Antibody edits against an acidic face of a Halobacteriales protein

The surface this antibody covers is rich in aspartate and glutamate. It takes in a helix, a loop and a second helical stretch near the C-terminus of the target, a glyoxalase/bleomycin resistance protein from Halobacteriales. The binder is an antibody Fv, with residues numbered sequentially along its heavy and light chains.

The target sequence: MNLLDGVYETHVDVADLERAMVFYGDTLGLELGRHEQERKIAFYFTGTPRSMLGVWEKADPKQSHFAFRVAEENVDDMLPFLEDRGIEPRAAFGVEPDEPIVHPWMPSATVYFSDPDGNSLELLADLSDDPDPDGQPMPLSEWRERRE

The starting design: VH: EVQLQESGPSLVKPSQTLSLTCSVTGDSVSDGRWSWIRKFPGNKLEYMGYIYNEGRTIYHPSLKSRISITRDTSKNQYYLQLNSVTTEDTATYYCARGILKYWGQGTSVTVSS VL: DIVLTQSPATLSVTPGDSVSLSCRASQSIKSLLHWYQQKSHESPRLLIKYARVLESGIPSRFSGSGSGTDFTLSINSVETEDFGMYFCQQSYSAPRTFGGGTKLEIK

Predicted starting complex, target first:
């Protein structure tokens, strides 16, 4: 029996909750689950099966990292999604942010970006291809060319 | 902000090697994707290849046996070398960065006896 | 290689006309198509990325649409500065490839 079925909740620190609520709610389009104004916390639902992000205002916020899951059939929409919303993708692993980065060992394709407080975020799609445990990160167009 | 400039010969004889330099300012050639594109007479564009990561290269399959793209981070330059040229390699050669947002001015190369 | 076919090869218009330029891919490239303009004696200039996203600094009279295999660049009310060559380019699979171009010229 596999007791653990996934990560349901994590949280991030932000310096300004109202600004962060614009980002996670309006800009990214996450559904607000609960706004606890006195505690300066907003909880957002993050997908299906249901999961949750807690956005906590702190005086001295610590930066975190996490990834949003994207369905594989939507992998080519990840960069347009960010660009349409004025969110600048970040380069990572020496790969230009004009394509998703493939991590061959998973495999997954991902795009890195930041929230207004510098939390490191990803849009990440698992790929149904066979993994390459020794492969180095590469642009998605190279991954596809190798699989032709 | 990022500026690229091609340099090299404007005339090369058949069977020789074409060597071009792209000089970069405003960014480091050690980061990102640095490409060579050429435009043939008749306005056809060809994406020749690029260099990225720690020197990994991707070449157009039709050029793979005779193309080399390299860089020198100390000079902030990257290079095109195309071996065994023919008159079919006559083109304007461009260096470019990223999803081709930043382009050099282009350099015209004629391959002729 | 993914072949991009642009049509028409030449489009003659009067300033103020609205026009549409076509790019057709030999296979689905989803939305991974980009549009460039090249005027005489200039380097190419990125106009549209990911089929629809207007590049910063490009006038709003330019727009892009389409997905899969059929893509359109539209210019609403052509201005004299818009005459020149237009190219599409795909980044779906290596090698990256360009279309053959459409020349937009004054009638």
């Amino acid at each position: 029996m596999n007791l653990l079925d996934g990560v349901y909740e994590t949280h991030v620190d932000v310096a300004d909750l109202e600004r962060a609520m614009v980002f996670y709610g309006d800009t990214l389009g996450l559904e607000l689950g609960r706004h606890e104004q006195e505690r300066k916390i907003a909880f957002y639902f993050t997908g299906t099966p249901r999961s949750m992000l807690g956005v906590w205002e702190k005086a001295d916020p610590k930066q975190s990292h996490f990834a949003f899951r994207v369905a594989e059939e939507n992998v080519d929409d990840m960069l347009p999604f960010l660009e349409d919303r004025g969110i600048e993708p970040r380069a990572a692993f020496g790969v230009e942010p004009d394509e998703p980065i493939v991590h061959p060992w998973m495999p997954s394709a991902t795009v890195y970006f930041s929230d207004p407080d510098g939390n490191s975020l990803e849009l990440l799609a698992d790929l149904s291809d066979d993994p390459d445990p020794d492969g180095q990160p590469m642009p998605l167009s190279e991954w596809r060319e190798r699989r032709e | 902000e990022v500026q690229l400039q091609e340099s090299g010969p404007s005339l090369v004889k058949p069977s020789q090697t074409l060597s071009l330099t792209c000089s970069v300012t405003g960014d480091s050639v050690s980061d990102g994707r640095w490409s060579w594109i050429r435009k043939f007479p008749g306005n056809k564009l060809e994406y020749m290849g690029y260099i990225y990561n720690e020197g990994r290269t991707i070449y157009h399959p039709s050029l793979k046996s005779r193309i080399s793209i390299t860089r020198d981070t100390s000079k902030n330059q990257y290079y095109l070398q195309l071996n065994s040229v023919t008159t079919e390699d006559t083109a304007t050669y461009y260096c470019a960065r990223g999803i081709l947002k930043y382009w050099g001015q282009g350099t015209s190369v004629t391959v002729s006896s | 290689d993914i072949v991009l076919t642009q049509s028409p090869a030449t489009l003659s218009v009067t300033p103020g006309d609205s026009v549409s330029l076509s790019c057709r891919a030999s296979q689905s490239i989803k939305s991974l198509l980009h549009w460039y303009q090249q005027k005489s004696h200039e380097s190419p200039r990125l106009l549209i990325k990911y089929a629809r996203v207007l590049e910063s600094g490009i006038p709003s009279r330019f727009s892009g649409s389409g997905s899969g295999t059929d893509f359109t660049l539209s210019i609403n009310s052509v201005e004299t500065e818009d005459f020149g060559m237009y190219f599409c380019q795909q980044s779906y699979s290596a090698p990256r490839t360009f279309g053959g171009g459409t020349k937009l010229e004054i009638k």

At the outset, the light chain lies along the target helix from D76 to D84, the heavy chain reaches target P137 to E142, and both meet the loop carrying target E96, D98 and E99. Every structure here, and every verdict on whether binding rises, falls or holds, comes from computation rather than measurement. Each variant is built on and compared with the best design so far, which we call the reference.

1. We begin with heavy D31N, at a CDR-H1 aspartate that has no steady contact with the target. The variant scores level with the reference and is set aside. The asparagine finds no steady partner either, so the charge here seems to matter little.

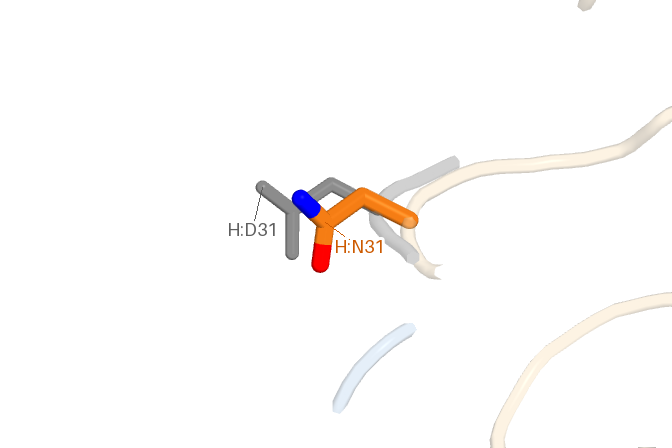
Heavy D31N, with no target residue close enough to draw; in the close-ups, old side chains are gray, new ones orange and target residues blue. These views use one predicted model apiece and draw its polar contacts as dashes; the description keeps to bonds found in a majority of the models.

2. Next comes light K30Y/V53Y. K30, in CDR-L1, forms a salt bridge with target D76, and V53, in CDR-L2, rests against target E83. The prediction is essentially a tie, and the reference stays. Y30 still touches D76 without the charge pairing, while Y53 spreads over target P80, E83 and D84. The wider packing may offset the lost bridge.

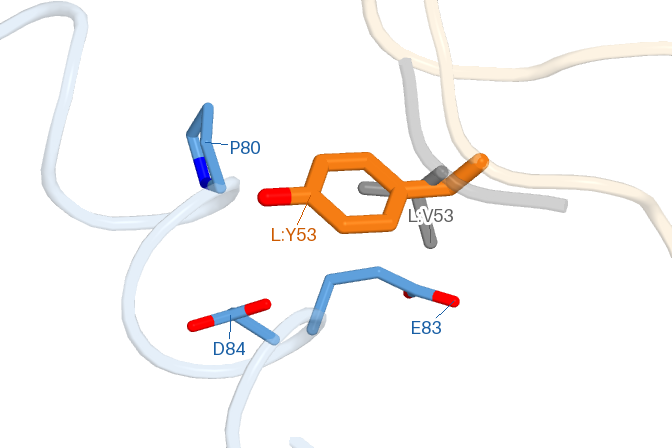
Light V53Y beside target P80, E83 and D84.

3. Light P95L replaces a CDR-L3 proline that makes no lasting contact with the target. This variant comes out far ahead in the prediction and becomes the reference. The leucine makes no lasting contact either. Next door, light A94 trades a backbone hydrogen bond with target S141 for packing, and other contacts shift slightly. Removing proline's constraint may let the loop settle differently, but the contacts do not explain so large a gain.

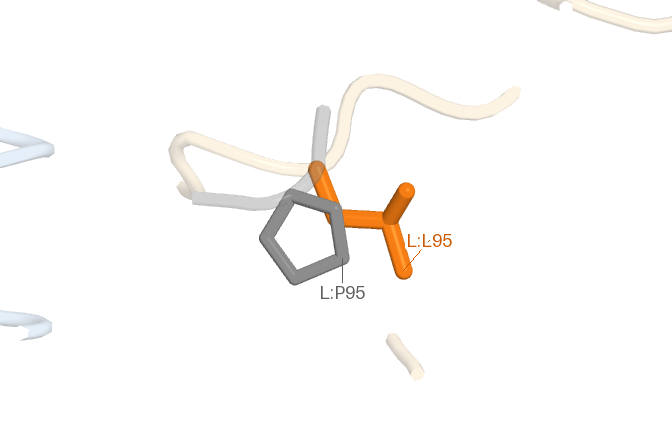
Light P95L, with no target residue near enough to be shown.

4. Now consider heavy N53H with light R52K. Heavy N53, in CDR-H2, only grazes the target around G94 and P139; light R52, in CDR-L2, pairs with target D84. The variant is expected to be a stronger binder, and both edits carry forward. H53 lies against target V95, M138 and P139 and hydrogen-bonds to the backbone of P137, whereas K52 hardly reaches D84. The histidine's fuller fit is a plausible source of the gain, though neither edit is tested alone.

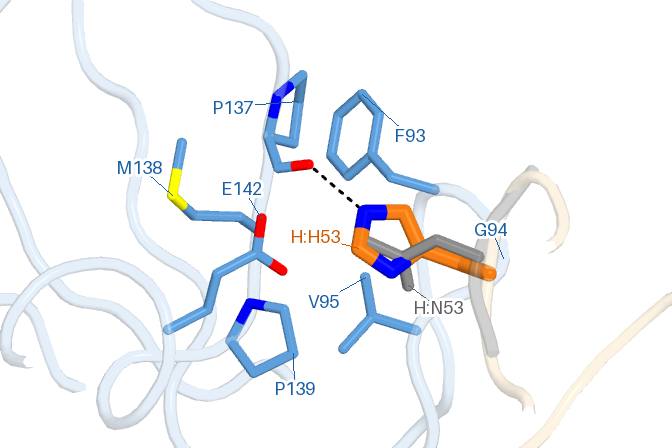
Heavy N53H among target G94, V95, P137, M138 and P139.

5. In heavy Y52F with light Y92W, two tyrosines change. Heavy Y52, in CDR-H2, sits against target P139 and E142 and hydrogen-bonds to E142; light Y92, in CDR-L3, touches target D76 and R144. The pair scores far below the reference and is dropped. F52 keeps the packing but has no hydroxyl to offer the glutamate, and W92 retains only R144. The missing hydrogen bond is a likely cost, although the tryptophan may share the blame.

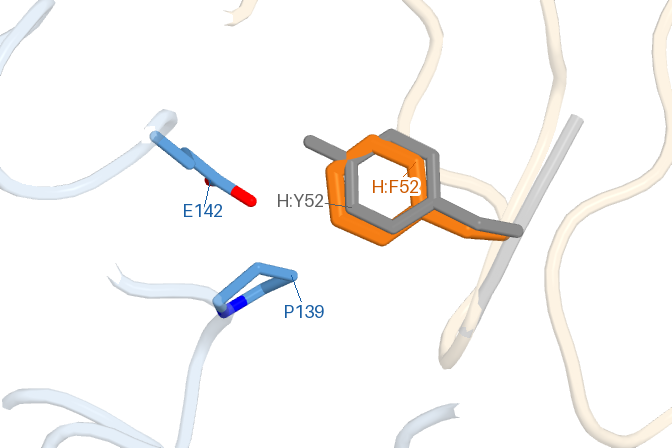
Heavy Y52F next to target P139 and E142.

6. We turn to heavy H53V with light V53T. The histidine contacts target V95 and P137 through P139, and the light-chain valine touches target E83 and D84. The variant comes out ahead in the prediction, giving us a new reference with both edits. Heavy V53 keeps only V95, light T53 keeps both its neighbours, and heavy R33 gains a backbone hydrogen bond to target E96. Threonine's hydroxyl may suit the acidic helix, and valine may let the heavy chain settle against the loop. Either way, the histidine's broader contacts appear dispensable.

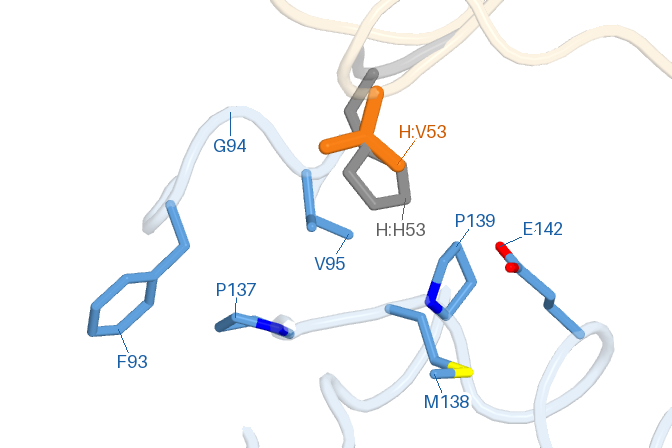
Heavy H53V near target G94, V95, P137, M138 and P139.

7. Heavy G32N adds a side chain to a CDR-H1 glycine whose backbone hydrogen-bonds to that of target G94. It scores below the reference and is not kept. N32 bonds to the backbone of target E96 instead, while heavy R33 loses its hold on E96 and heavy Y52 loses its hydrogen bond to target E142. Glycine probably permits a close approach that asparagine disturbs.

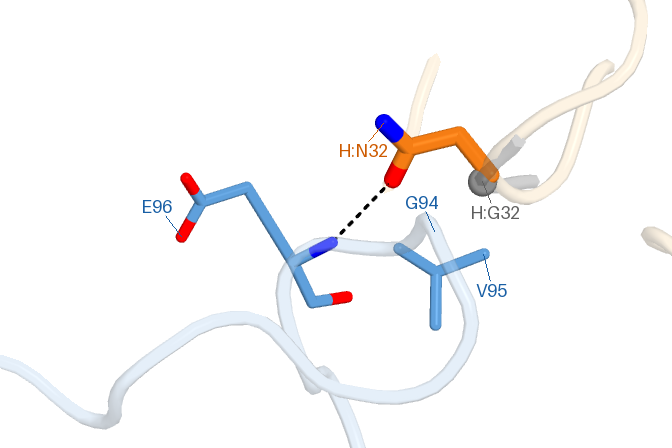
Heavy G32N alongside target G94, V95 and E96.

8. Heavy V53Y/R97Y alters the valine resting on target V95 and a CDR-H3 arginine that forms a salt bridge with target E96. The expected result is a much weaker binder, so the reference stands. Y53 still touches V95, and Y97 offers E96 a neutral hydrogen bond; heavy R33 again lets go of E96. Losing the charge pair may be costly, but the extra bulk at heavy 53 could also contribute.

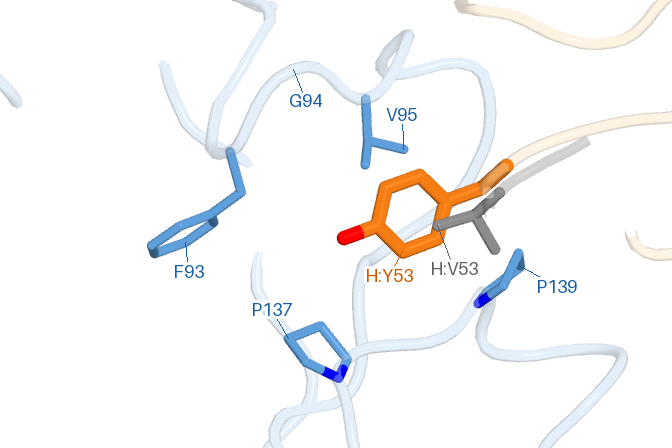
Heavy V53Y with target F93, G94, V95, P137 and P139.

9. The edits here are heavy R56Y and light L32Q. R56, in CDR-H2, forms a salt bridge with target E142, though it also lies near the positive target R146. L32, in CDR-L1, leans on target D76 and P80. This variant falls far behind in the prediction and is discarded. Y56 merely rests on E142, and Q32 exchanges its packing for a hydrogen bond to the backbone of D76. Either the lost charge or the lost nonpolar contact could be responsible.

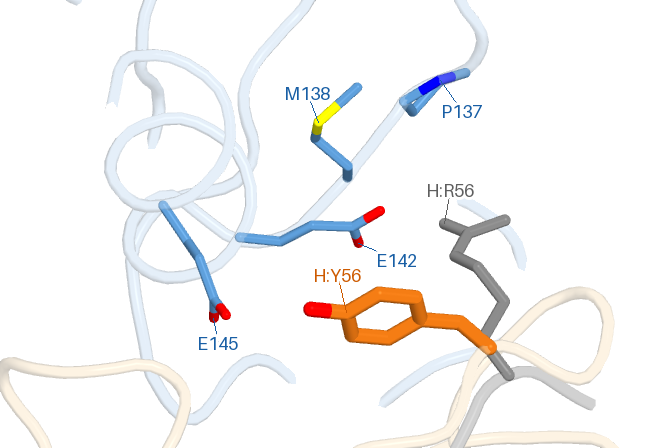
Heavy R56Y near target P137, M138, E142 and E145.

10. Light L32V/Y50W changes the same leucine along with a CDR-L2 tyrosine that lies across target L79, P80 and E83. It scores well below the reference, by a large margin, and we keep neither edit. The shorter V32 no longer reaches P80, W50 loses E83, and like charges draw together: light K30 with target R144, and light E55 with target E83. The resized pair seems to fit the helix less well.

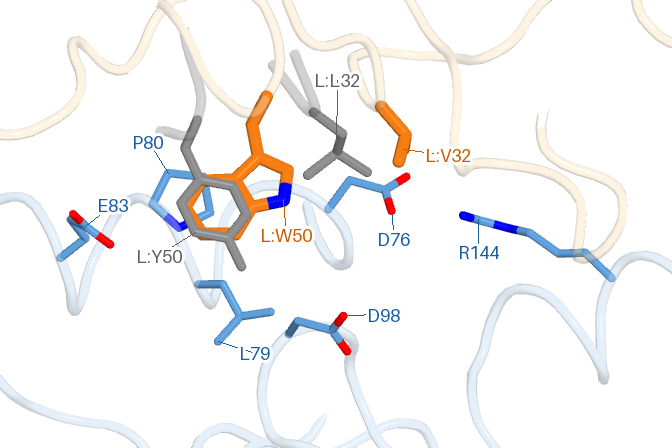
Light L32V/Y50W with target D76, L79, P80, E83, D98 and R144.

11. Light Y50R, on its own, puts a positive charge in place of the ring covering target L79, P80 and E83. Predicted binding is far weaker, and the reference is unchanged. The variant cannot be placed on the target with confidence, so there are no new contacts to read. Despite the acids nearby, this spot probably needs a ring against the leucine and proline more than it needs a charge.

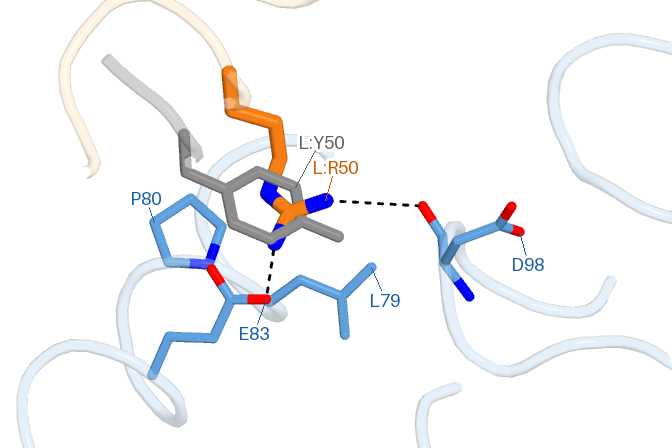
Light Y50R by target L79, P80, E83 and D98.

12. Now heavy R56Y appears alone, replacing the arginine paired with target E142. It comes out far behind in the prediction and is left aside. Y56 touches E142 without a salt bridge, and heavy Y52 loses both its packing and its hydrogen bond there. This edit is therefore enough for a large loss without light L32Q. The arginine likely secures this corner of the interface, even with target R146 close by.

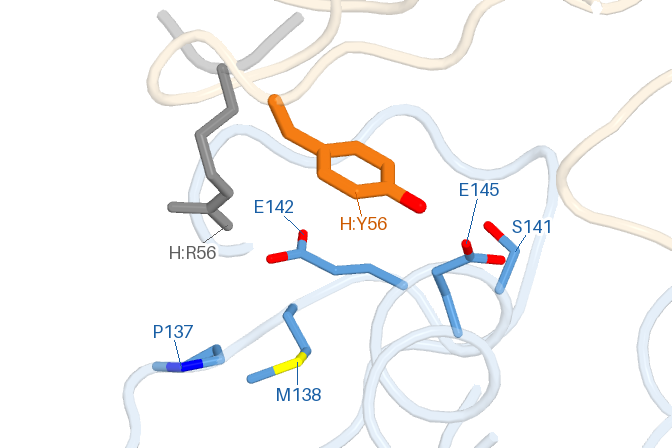
Heavy R56Y beside target P137, M138, S141, E142 and E145.

13. Heavy G32N/R97Y combines edits at the glycine bonded to target G94 and the arginine paired with target E96. The variant scores far below the reference, which remains in place. N32 presses against target V95 and E96 and bonds to the E96 backbone, Y97 scarcely meets E96, and light R96 loses its bridge to target D98. The drop exceeds that for G32N alone, suggesting that heavy R97 matters in its own right.

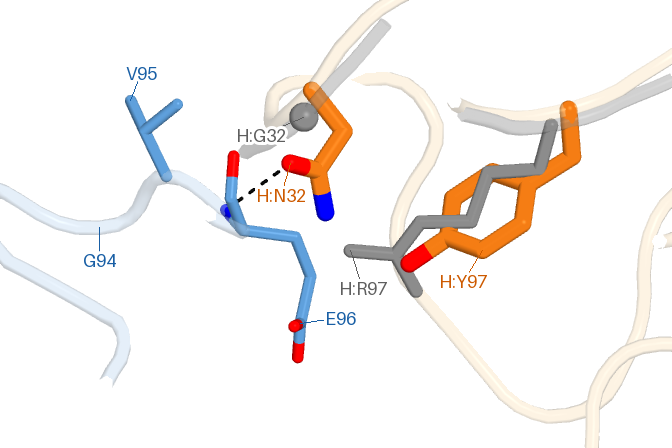
Heavy G32N/R97Y with target G94, V95 and E96.

14. Take heavy R33E/Y52T. R33, in CDR-H1, contacts target E96 and forms salt bridges with D98 and E99, while Y52 engages target P139 and E142. We expect a far weaker binder from this pair, and it goes no further. No reliable binding arrangement emerges. A glutamate facing the acidic loop would presumably be repelled, and threonine lacks tyrosine's reach, but the two effects cannot be separated.

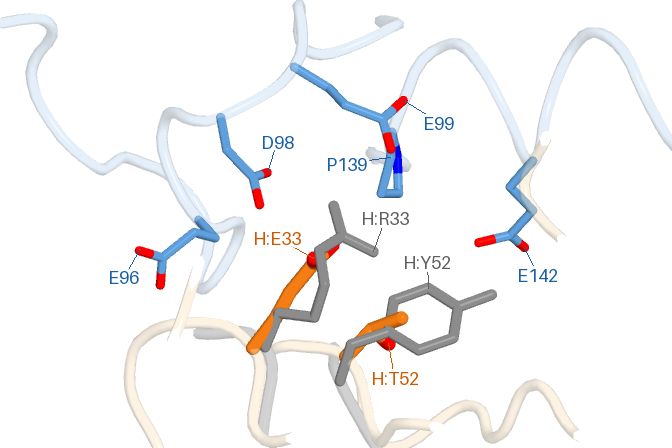
Heavy R33E/Y52T, laid onto the earlier design's pose, with target E96, D98, E99, P139 and E142.

15. Light L32P swaps out the leucine lying on target D76 and P80. The prediction puts it far behind, and the leucine stays. P32 touches only D76, and light K30 loses its salt bridge to that aspartate, despite new hydrogen bonds elsewhere. Proline may distort CDR-L1; like glutamine and valine before it, it also gives up the packing on P80.

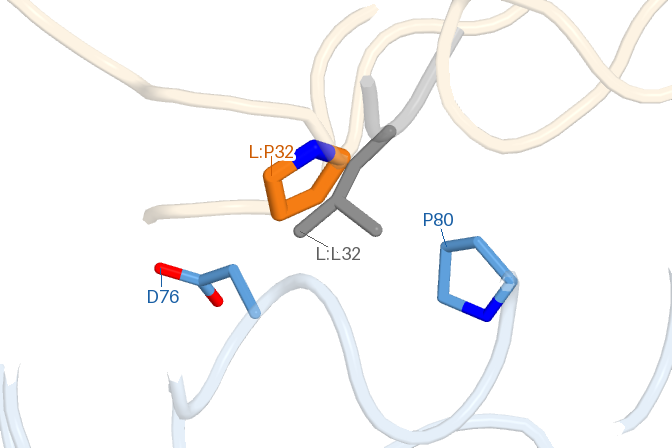
Light L32P against target D76 and P80.

16. Heavy G98R with light Y50S changes a CDR-H3 glycine at the fringe of target E96 and D98, and the tyrosine over target L79, P80 and E83. The variant scores far below the reference and is not adopted. Its placement is too uncertain to assign contacts. Serine would leave the helix patch uncovered, and arginine may lack room where glycine sat; either could account for the loss.

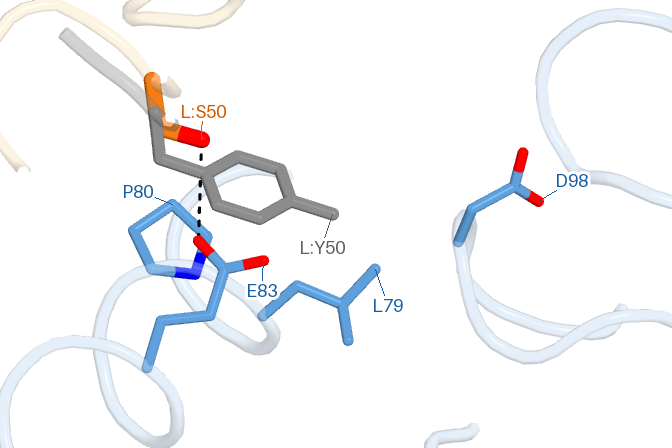
Light Y50S near target L79, P80, E83 and D98.

The best design overall is variant 6, which differs from the start by heavy N53V and light R52K/V53T/P95L. It comes out far ahead of the start in the prediction, with a confidently modelled interface.

Its sequence: VH: EVQLQESGPSLVKPSQTLSLTCSVTGDSVSDGRWSWIRKFPGNKLEYMGYIYVEGRTIYHPSLKSRISITRDTSKNQYYLQLNSVTTEDTATYYCARGILKYWGQGTSVTVSS VL: DIVLTQSPATLSVTPGDSVSLSCRASQSIKSLLHWYQQKSHESPRLLIKYAKTLESGIPSRFSGSGSGTDFTLSINSVETEDFGMYFCQQSYSALRTFGGGTKLEIK

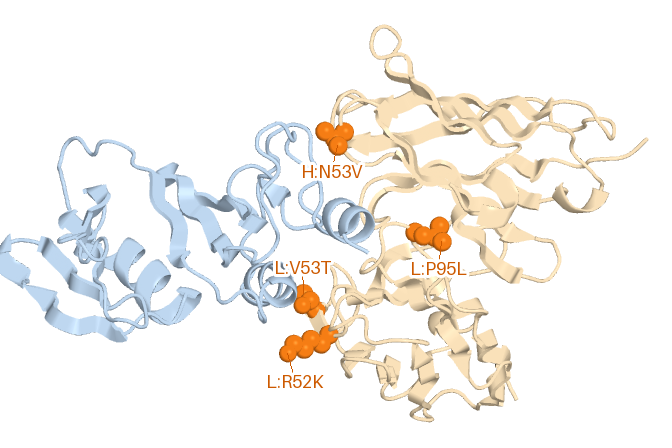
The final complex, with the target pale blue, the binder pale orange and side chains that differ from the start as orange spheres.

So what does this target want? The predictions favor positive side chains placed directly opposite its carboxylates: heavy R56 at target E142, heavy R97 at E96, and heavy R33 and light R96 at D98 and E99. The evidence is most direct for R56, and light R96 is never edited. Light K30 and K49 pair with target D76 and E83, though bridges along this helix appear more negotiable.

Between those charges, the predictions favor a close fit: tyrosine at light 50 over target L79 and P80, leucine at light 32 reaching P80, tyrosine at heavy 52 offering its hydroxyl to target E142, and glycine at heavy 32 beside target G94. Compact valine at heavy 53 and threonine at light 53 do well together. Leucine at light 95 brings the largest predicted gain without any steady target contact.

The predictions argue against trading the heavy-chain arginines for tyrosine or an acid, shortening light L32, or giving heavy G32 a side chain. They also discourage adding positive charge at the expense of packing, as at light 50, however acidic the surface looks.